# Side-chain replacements in a nanobody designed against a YlxR domain-containing protein

The starting design was a 117-residue nanobody (VHH), positioned against the strands and loops of a YlxR domain-containing protein from Bacillota. All structures and binding outcomes described here were computed, and experiments might show otherwise.

Target sequence: MKVKKIPQRSCIGCGTKKDKKDLIRIVRTPDGDIVLDRTGKKAGRGAYVCDDPSCIQKAFASKSLERAFDIPVSKECKDALLEELKKS

Starting design: EVQLVESGGGLVQPGGSLTLSCAASGFTFDDYDMAWYRQAPGKKRELVAYITSEGNTGYMKSVKGRFTISRDNAKNSVYLQMNSLRAEDTAVYYCAAFDGYIGRDYWGQGTLVTVSS

Structure prediction before any mutation:
Amino acid sequence: MKVKKIPQRSCIGCGTKKDKKDLIRIVRTPDGDIVLDRTGKKAGRGAYVCDDPSCIQKAFASKSLERAFDIPVSKECKDALLEELKKS
Amino acid sequence: EVQLVESGGGLVQPGGSLTLSCAASGFTFDDYDMAWYRQAPGKKRELVAYITSEGNTGYMKSVKGRFTISRDNAKNSVYLQMNSLRAEDTAVYYCAAFDGYIGRDYWGQGTLVTVSS
């Protein structure tokens, strides 16, 4: 009998493993766009962060996004992502 | 031990086609996002095509409509169908697997694709 497991991912802010569905997903698309992915359906390299201000601040203040996406991430891009995350 | 083994590279004329394959072992393949990257001499490695664990796909602009990424979870394999090849597609192509853990990315050794008259 095969037990279906929810995939887990690590927060780039704090390193904690959580179910994929419990994390915020940020995606670098193959075109180089970096966008928030609330549905999990966008195709691209994903980076995951807890929905928690401390983790979000750590992730965006560090080079974690740049390492995950293997491209530069501008301050303007980070600011835009942070504004999107504040919307409910 | 995790292994990603690419095959299918070679020399092809412009306008030709190749299919790249990547056989994976040593991890729960179904849970991983898979991708093809490429690196030409003197250039940065670039993301060519991505397929999520759920099967959603994305492509860089220069290959959209020409390349198709697919996965076969029963065979633990990911494929890149490359059609209408151009000289600028010449590169070493790498299979990659990602589970969203920064230190847990897995990479193959690469397979060379040369597009030349």
């Amino acid at each position: 009998m095969k037990v279906k497991k929810i995939p887990q991912r690590s927060c780039i802010g704090c390193g904690t493993k959580k179910d994929k569905k419990d994390l915020i997903r940020i995606v670098r698309t193959p075109d180089g766009d970096i966008v928030l992915d609330r549905t999990g359906k966008k195709a691209g390299r994903g980076a995951y962060v807890c929905d928690d201000p401390s983790c979000i601040q750590k992730a965006f203040a560090s080079k974690s996004l740049e390492r995950a996406f293997d491209i530069p991430v501008s301050k303007e891009c980070k600011d835009a992502l942070l504004e999107e995350l504040k919307k409910s | 031990e995790v292994q990603l083994v690419e095959s299918g590279g070679g020399l092809v004329q412009p306008g030709g086609s190749l299919t790249l394959s990547c056989a994976a072992s040593g991890f729960t393949f179904d849970d991983y996002d898979m991708a093809w990257y490429r690196q030409a001499p003197g250039k940065k490695r670039e993301l060519v095509a991505y397929i999520t664990s759920e099967g959603n796909t994305g492509y860089m602009k220069s290959v959209k409509g020409r390349f198709t990424i697919s996965r076969d979870n029963a065979k633990n394999s990911v494929y890149l169908q490359m059609n209408s090849l151009r000289a600028e597609d010449t590169a070493v192509y790498y299979c990659a697997a990602f589970d969203g853990y920064i230190g847990r990315d897995y990479w193959g050794q690469g397979t060379l694709v040369t597009v030349s008259s």

Residues were numbered sequentially along each chain, without an antibody scheme. The binder met a largely basic surface, its D33, E54 and D105 forming salt bridges with target R25, K20 and R45, respectively. In CDR2, Y50 lay across target A43, G44 and R45. In CDR3, F98 also rested on target R45, while D99, Y101 and I102 contacted target R9, S10 and I12. The framework took part as well: binder L47 and M60 touched target P30, and the binder's own R45 paired with target D70.

Each variant was made from, and compared with, the best design so far, termed the template.

## 1. Y50I

Variant Y50I had higher predicted affinity than the starting design and became the template. The CDR2 tyrosine had hydrogen-bonded to the backbone of target G44. Isoleucine stayed against G44 and R45 but gave up that bond and the contact with A43, and binder D33 lost its salt bridge to target R25. These losses did not explain the gain, although a compact aliphatic side chain may have fitted the surface more easily.

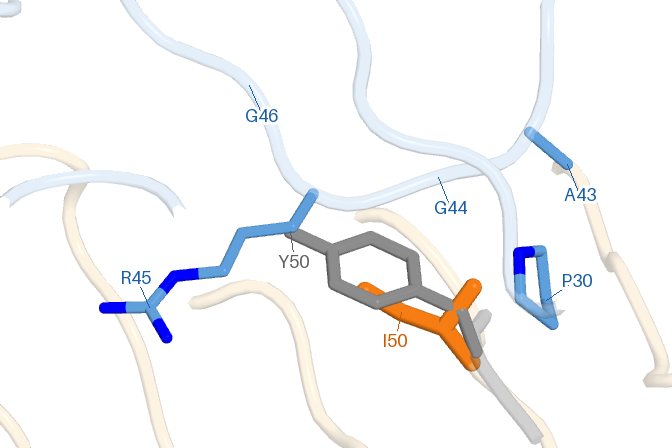
Y50I beside target A43, G44 and R45, with the old side chain in gray, the new one in orange and target residues in blue. Dashes in these pictures mark polar contacts in a single prediction; the text goes by what most predictions agree on, which may be fewer bonds.

## 2. I50W

The predicted binding outcome for I50W, relative to the template, was a loss. Tryptophan kept isoleucine's contacts with target G44 and R45 and restored a hydrogen bond to the G44 backbone. The bulk of the ring probably cost more than the bond returned, and I50 was retained.

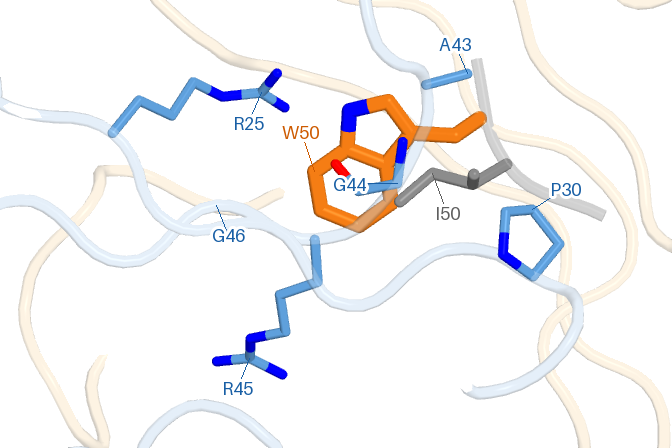
I50W with target R25, G44 and R45.

## 3. N56W

Variant N56W was predicted to preserve affinity and was not carried forward. The CDR2 asparagine had touched target K41 and A43, whereas tryptophan touched only K41. Its much larger surface thus found no new partner.

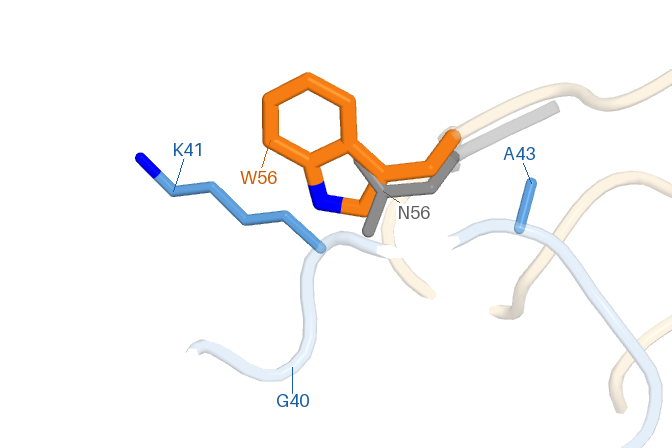
N56W with target G40, K41 and A43.

## 4. G100V

The computed affinity of G100V was similar to that of the template, which was kept. In CDR3, glycine had only grazed target R9, S10 and G46. Valine settled against R9, but binder D99 lost its backbone hydrogen bond to that residue and binder Y101 left target S10. The gain and losses may have cancelled.

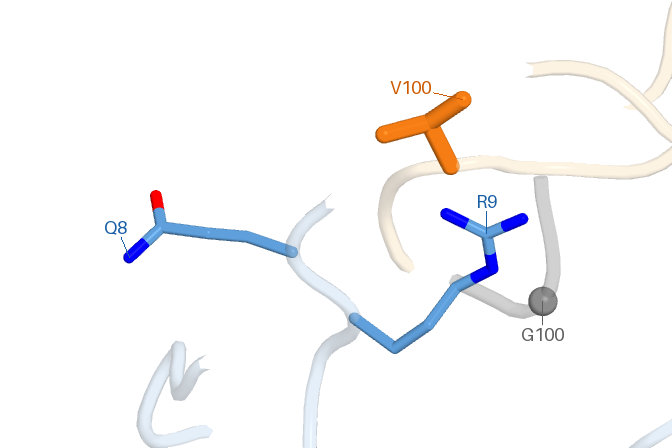
G100V near target Q8 and R9, with the old binder superimposed on the new pose.

## 5. D31E

For D31E, the modelled outcome was neither gain nor loss, and the template stood. This CDR1 residue kept its backbone hydrogen bond to target R9, as might be expected of a main-chain interaction. The longer glutamate also reached target P7, without evident benefit.

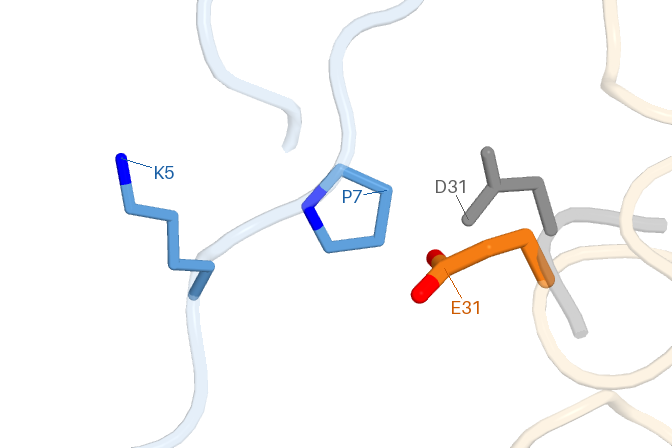
D31E with target K5 and P7.

## 6. D33W

Variant D33W was predicted to lower affinity sharply and was discarded. In the template, this CDR1 aspartate formed a salt bridge with target R9. With tryptophan, the binder could not be placed reliably, so no new contacts could be assigned. Lost charge pairing and added bulk were both plausible causes.

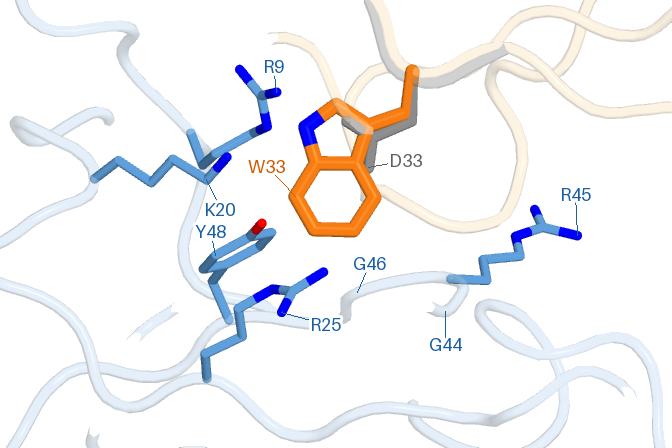
D33W superimposed on the earlier design's pose, near target R9, R25 and Y48.

## 7. I50E

Variant I50E had far lower predicted affinity than the template. Isoleucine had offered a nonpolar surface to target G44 and R45, whereas the glutamate variant yielded no dependable binding geometry. Despite the nearby arginine, the position may have been too enclosed for a carboxylate, which is costly to strip of water.

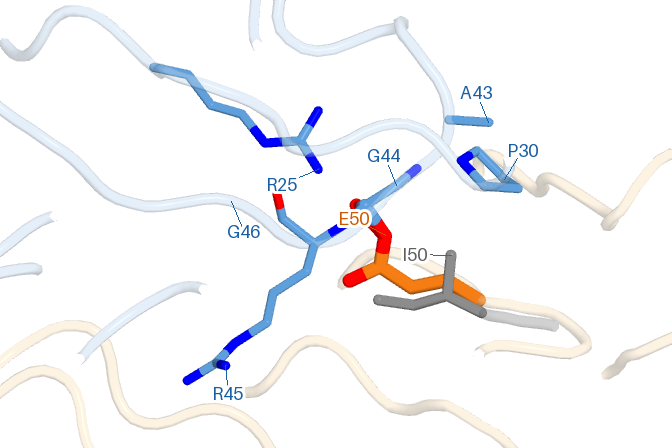
I50E with target R25, G44 and R45.

## 8. D33K

The computed outcome for D33K was a large loss of binding. The replacement put a positive charge where aspartate had paired with target R9, and the arrangement of the complex became uncertain. Repulsion was a likely contributor, and the two replacements at position 33 together suggested a need for the small acidic side chain.

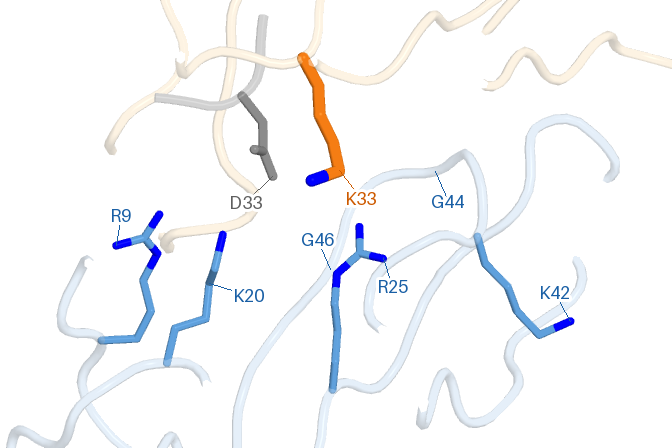
D33K with target R9, K20 and R25.

## 9. G100N

Variant G100N was predicted to enhance affinity greatly and became the template, with I50 retained. Where glycine had made only glancing contact, asparagine lay against target R9 and Y48, and its main chain hydrogen-bonded to target S10, including the S10 backbone. Binder D31 gained contact with target P7 and a salt bridge to R9, while binder Y101 shifted from target S10 to Q8. The bond from binder D99 to target R9 was lost, as was the contact of binder I102 with target I12.

Since valine had also reached R9 without benefit, filling the space seemed insufficient. Asparagine, which tolerates some backbone conformations otherwise typical of glycine, may have let the loop pair with the target strand.

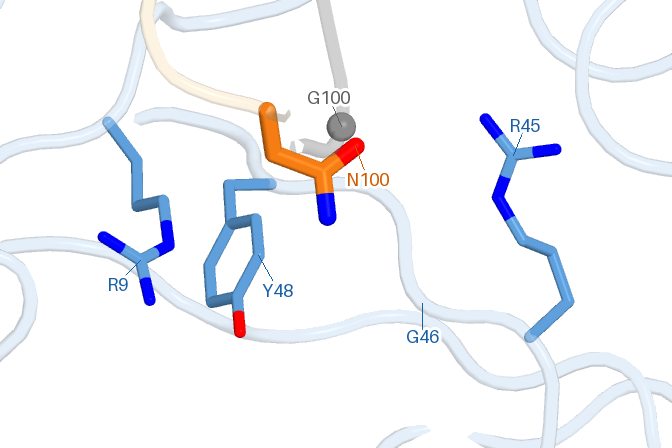
G100N with target R9, G46 and Y48.

## 10. E54W

The modelled affinity of E54W was far below that of the new template. The CDR2 glutamate had formed a salt bridge with target K20, which tryptophan scarcely reached. Binder D31 also lost its bridge to target R9, and binder N100 a backbone hydrogen bond to target S10. The charge pair therefore appeared to help seat the wider interface, and E54 was kept.

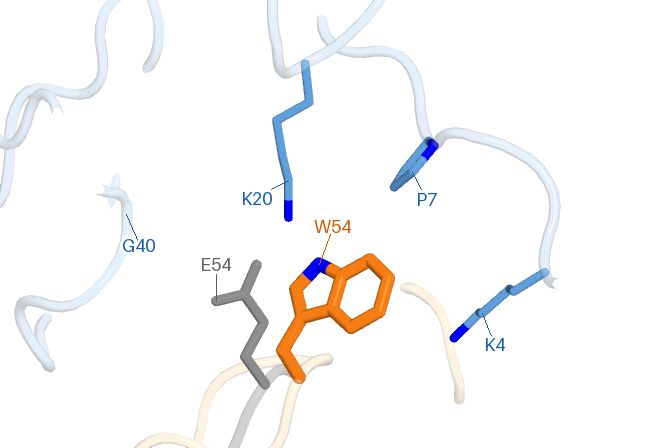
E54W with target K4, P7 and K20.

## 11. F98H

Against the template, F98H gave a predicted loss of binding. Like phenylalanine, histidine rested on target R45, and it added a hydrogen bond there. Binder N100 gained a bond to the target G46 backbone, while binder D31 lost its contact with target P7 and its bridge to R9. A larger, nonpolar ring seemed to suit the arginine better than a polar one.

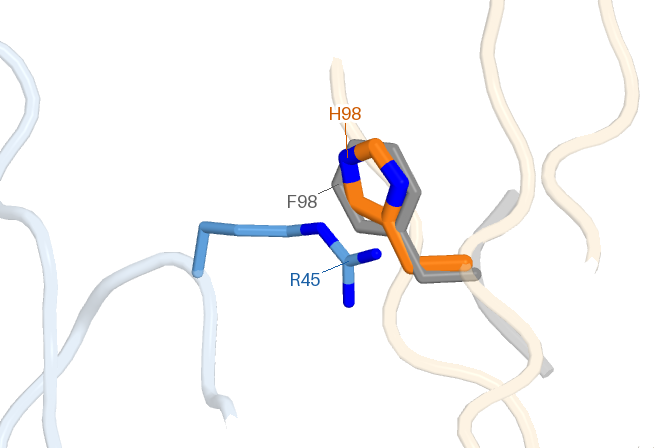
F98H with target R45.

## 12. G103N

Variant G103N was computed to be affinity-enhancing, and N103 joined I50 and N100 in the template. This CDR3 glycine had made no persistent contact, whereas asparagine hydrogen-bonded to the backbone of target S10. Binder N100 also gained a bond to the target G46 backbone. These additions apparently outweighed losses in the other loops, where D31 gave up its contact with target P7 and its backbone bond to R9, and N56 its bond to the target K41 backbone.

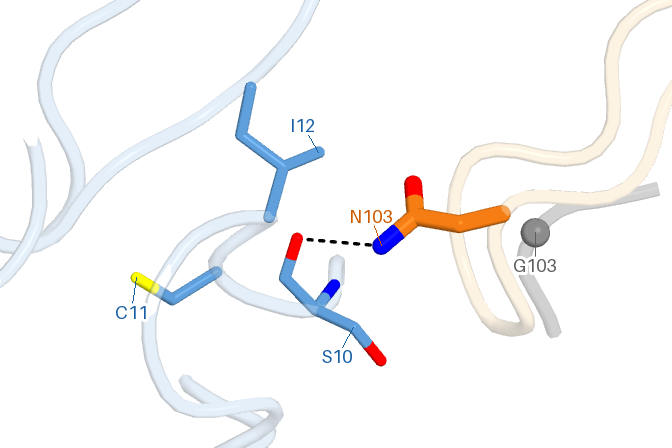
G103N with target S10, C11 and I12.

## 13. N56H

Variant N56H was similar to the template in predicted affinity and was not adopted. Histidine leaned on target K41 as asparagine had. Together with the tryptophan result, this suggested that the contact depended little on side-chain identity.

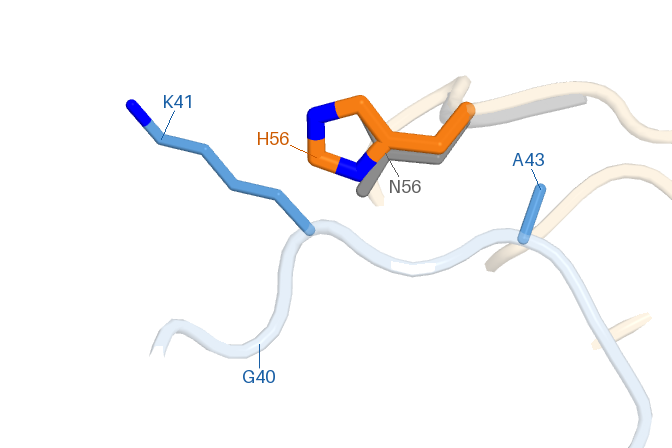
N56H with target G40, K41 and A43.

## 14. D105Y

The predicted outcome for D105Y was a large loss of binding. The CDR3 aspartate had formed a salt bridge with target R45. Tyrosine lay against that arginine and hydrogen-bonded both to it and to the target A68 backbone. At target S10, binder N103 gained a hydrogen bond and binder Y101 lost one. The added neutral contacts seemed a poor substitute for the charge pair.

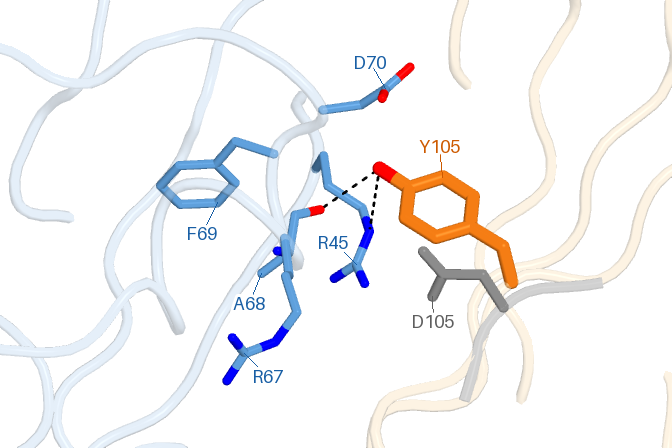
D105Y with target R45, A68 and D70.

## 15. I50Y

The reversion I50Y was predicted to be strongly affinity-lowering. Tyrosine kept isoleucine's contacts and regained target A43 and the hydrogen bond to G44. However, binder N100 and N103 lost their bonds to the backbones of target G46 and S10, respectively. The ring may have hindered the seating of CDR3, and isoleucine was again retained.

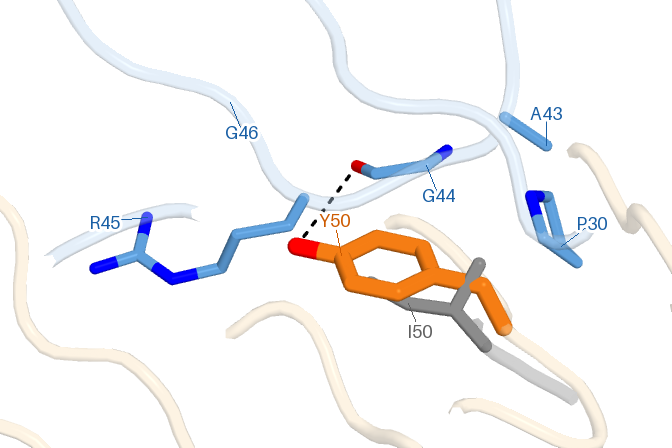
I50Y with target A43, G44, R45 and G46.

## 16. D31S

The computed affinity of D31S was close to that of the template, which remained unchanged. Binder D31 by now only brushed target R9, and serine did likewise, so the charge appeared dispensable. Binder N100 lost its bond to target G46, suggesting that this bond alone was not decisive.

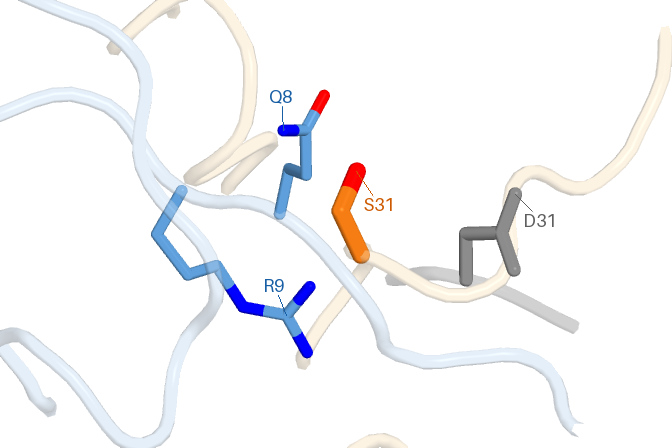
D31S with target Q8 and R9.

## 17. T52E

For T52E, the modelled outcome was a large loss of binding. The CDR2 threonine had lightly touched target R25 and G44. Glutamate formed a salt bridge with R25, but binder N56 left target K41 and binder N100 lost its bond to target G46. Accommodating the longer, charged side chain may have cost more than the bridge supplied.

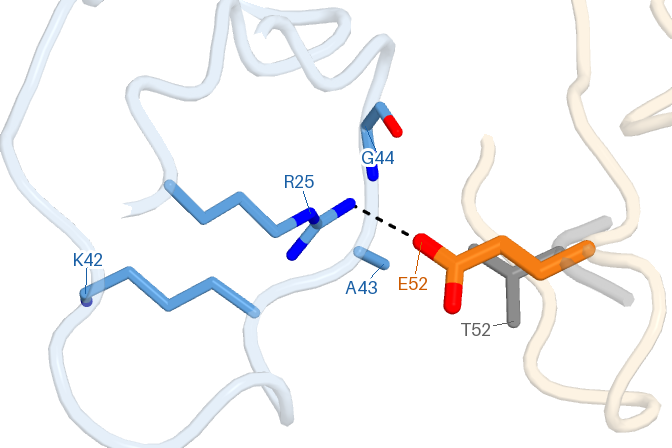
T52E with target R25, A43 and G44.

## 18. F98R

Variant F98R was predicted to lower affinity and was set aside. Arginine kept phenylalanine's contact with target R45 and reached target A68, but it brought a positive charge close to that of R45. New hydrogen bonds from binder D31 and N56 to target R9 and K41 did not compensate. As with histidine, losing the nonpolar ring probably mattered, here compounded by repulsion.

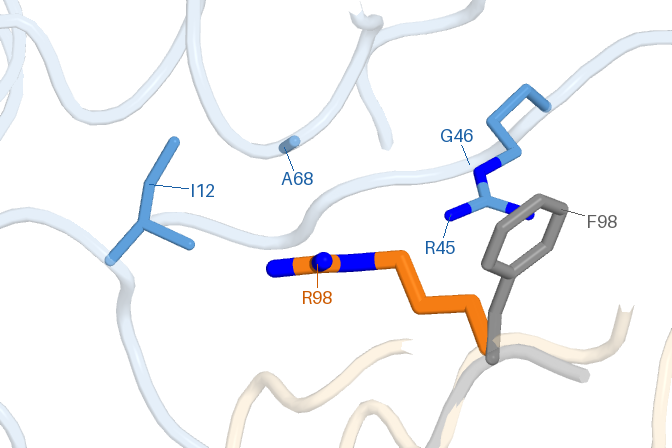
F98R with target I12, R45 and A68.

## The final design

The best design was Y50I/G100N/G103N. It was predicted to bind far better than the starting design, through a confidently modelled interface.

Final sequence: EVQLVESGGGLVQPGGSLTLSCAASGFTFDDYDMAWYRQAPGKKRELVAIITSEGNTGYMKSVKGRFTISRDNAKNSVYLQMNSLRAEDTAVYYCAAFDNYINRDYWGQGTLVTVSS

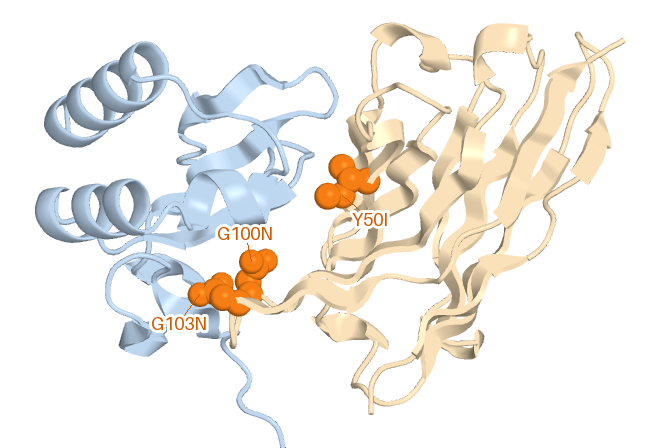
The final complex, with the target in pale blue, the binder in pale orange and the Y50I/G100N/G103N side chains as orange spheres.

## What the predictions favored

The predictions favored a CDR3 that hydrogen-bonded to the target's backbone, with asparagines at binder positions 100 and 103 engaging target S10 and N100 also lying against target R9 and Y48. Around target G44 and R45, they favored a compact aliphatic residue at binder position 50, a nonpolar aromatic ring at 98 and an acid at 105. Glutamate was preferred at binder position 54, opposite target K20, and aspartate at 33, although the latter was not among the final contacts. The framework contacts of binder R45, L47 and K61 persisted but were never varied, while binder positions 31 and 56 tolerated the replacements tried.

The changes to avoid, according to the predictions, were large rings or an acid at binder position 50, polar or basic residues at 98, glutamate at 52, and removal of the acids at 33, 54 and 105. Even on this basic surface, an added acid or hydrogen bond did not ensure better predicted binding, and the side chain apparently also had to fit its site.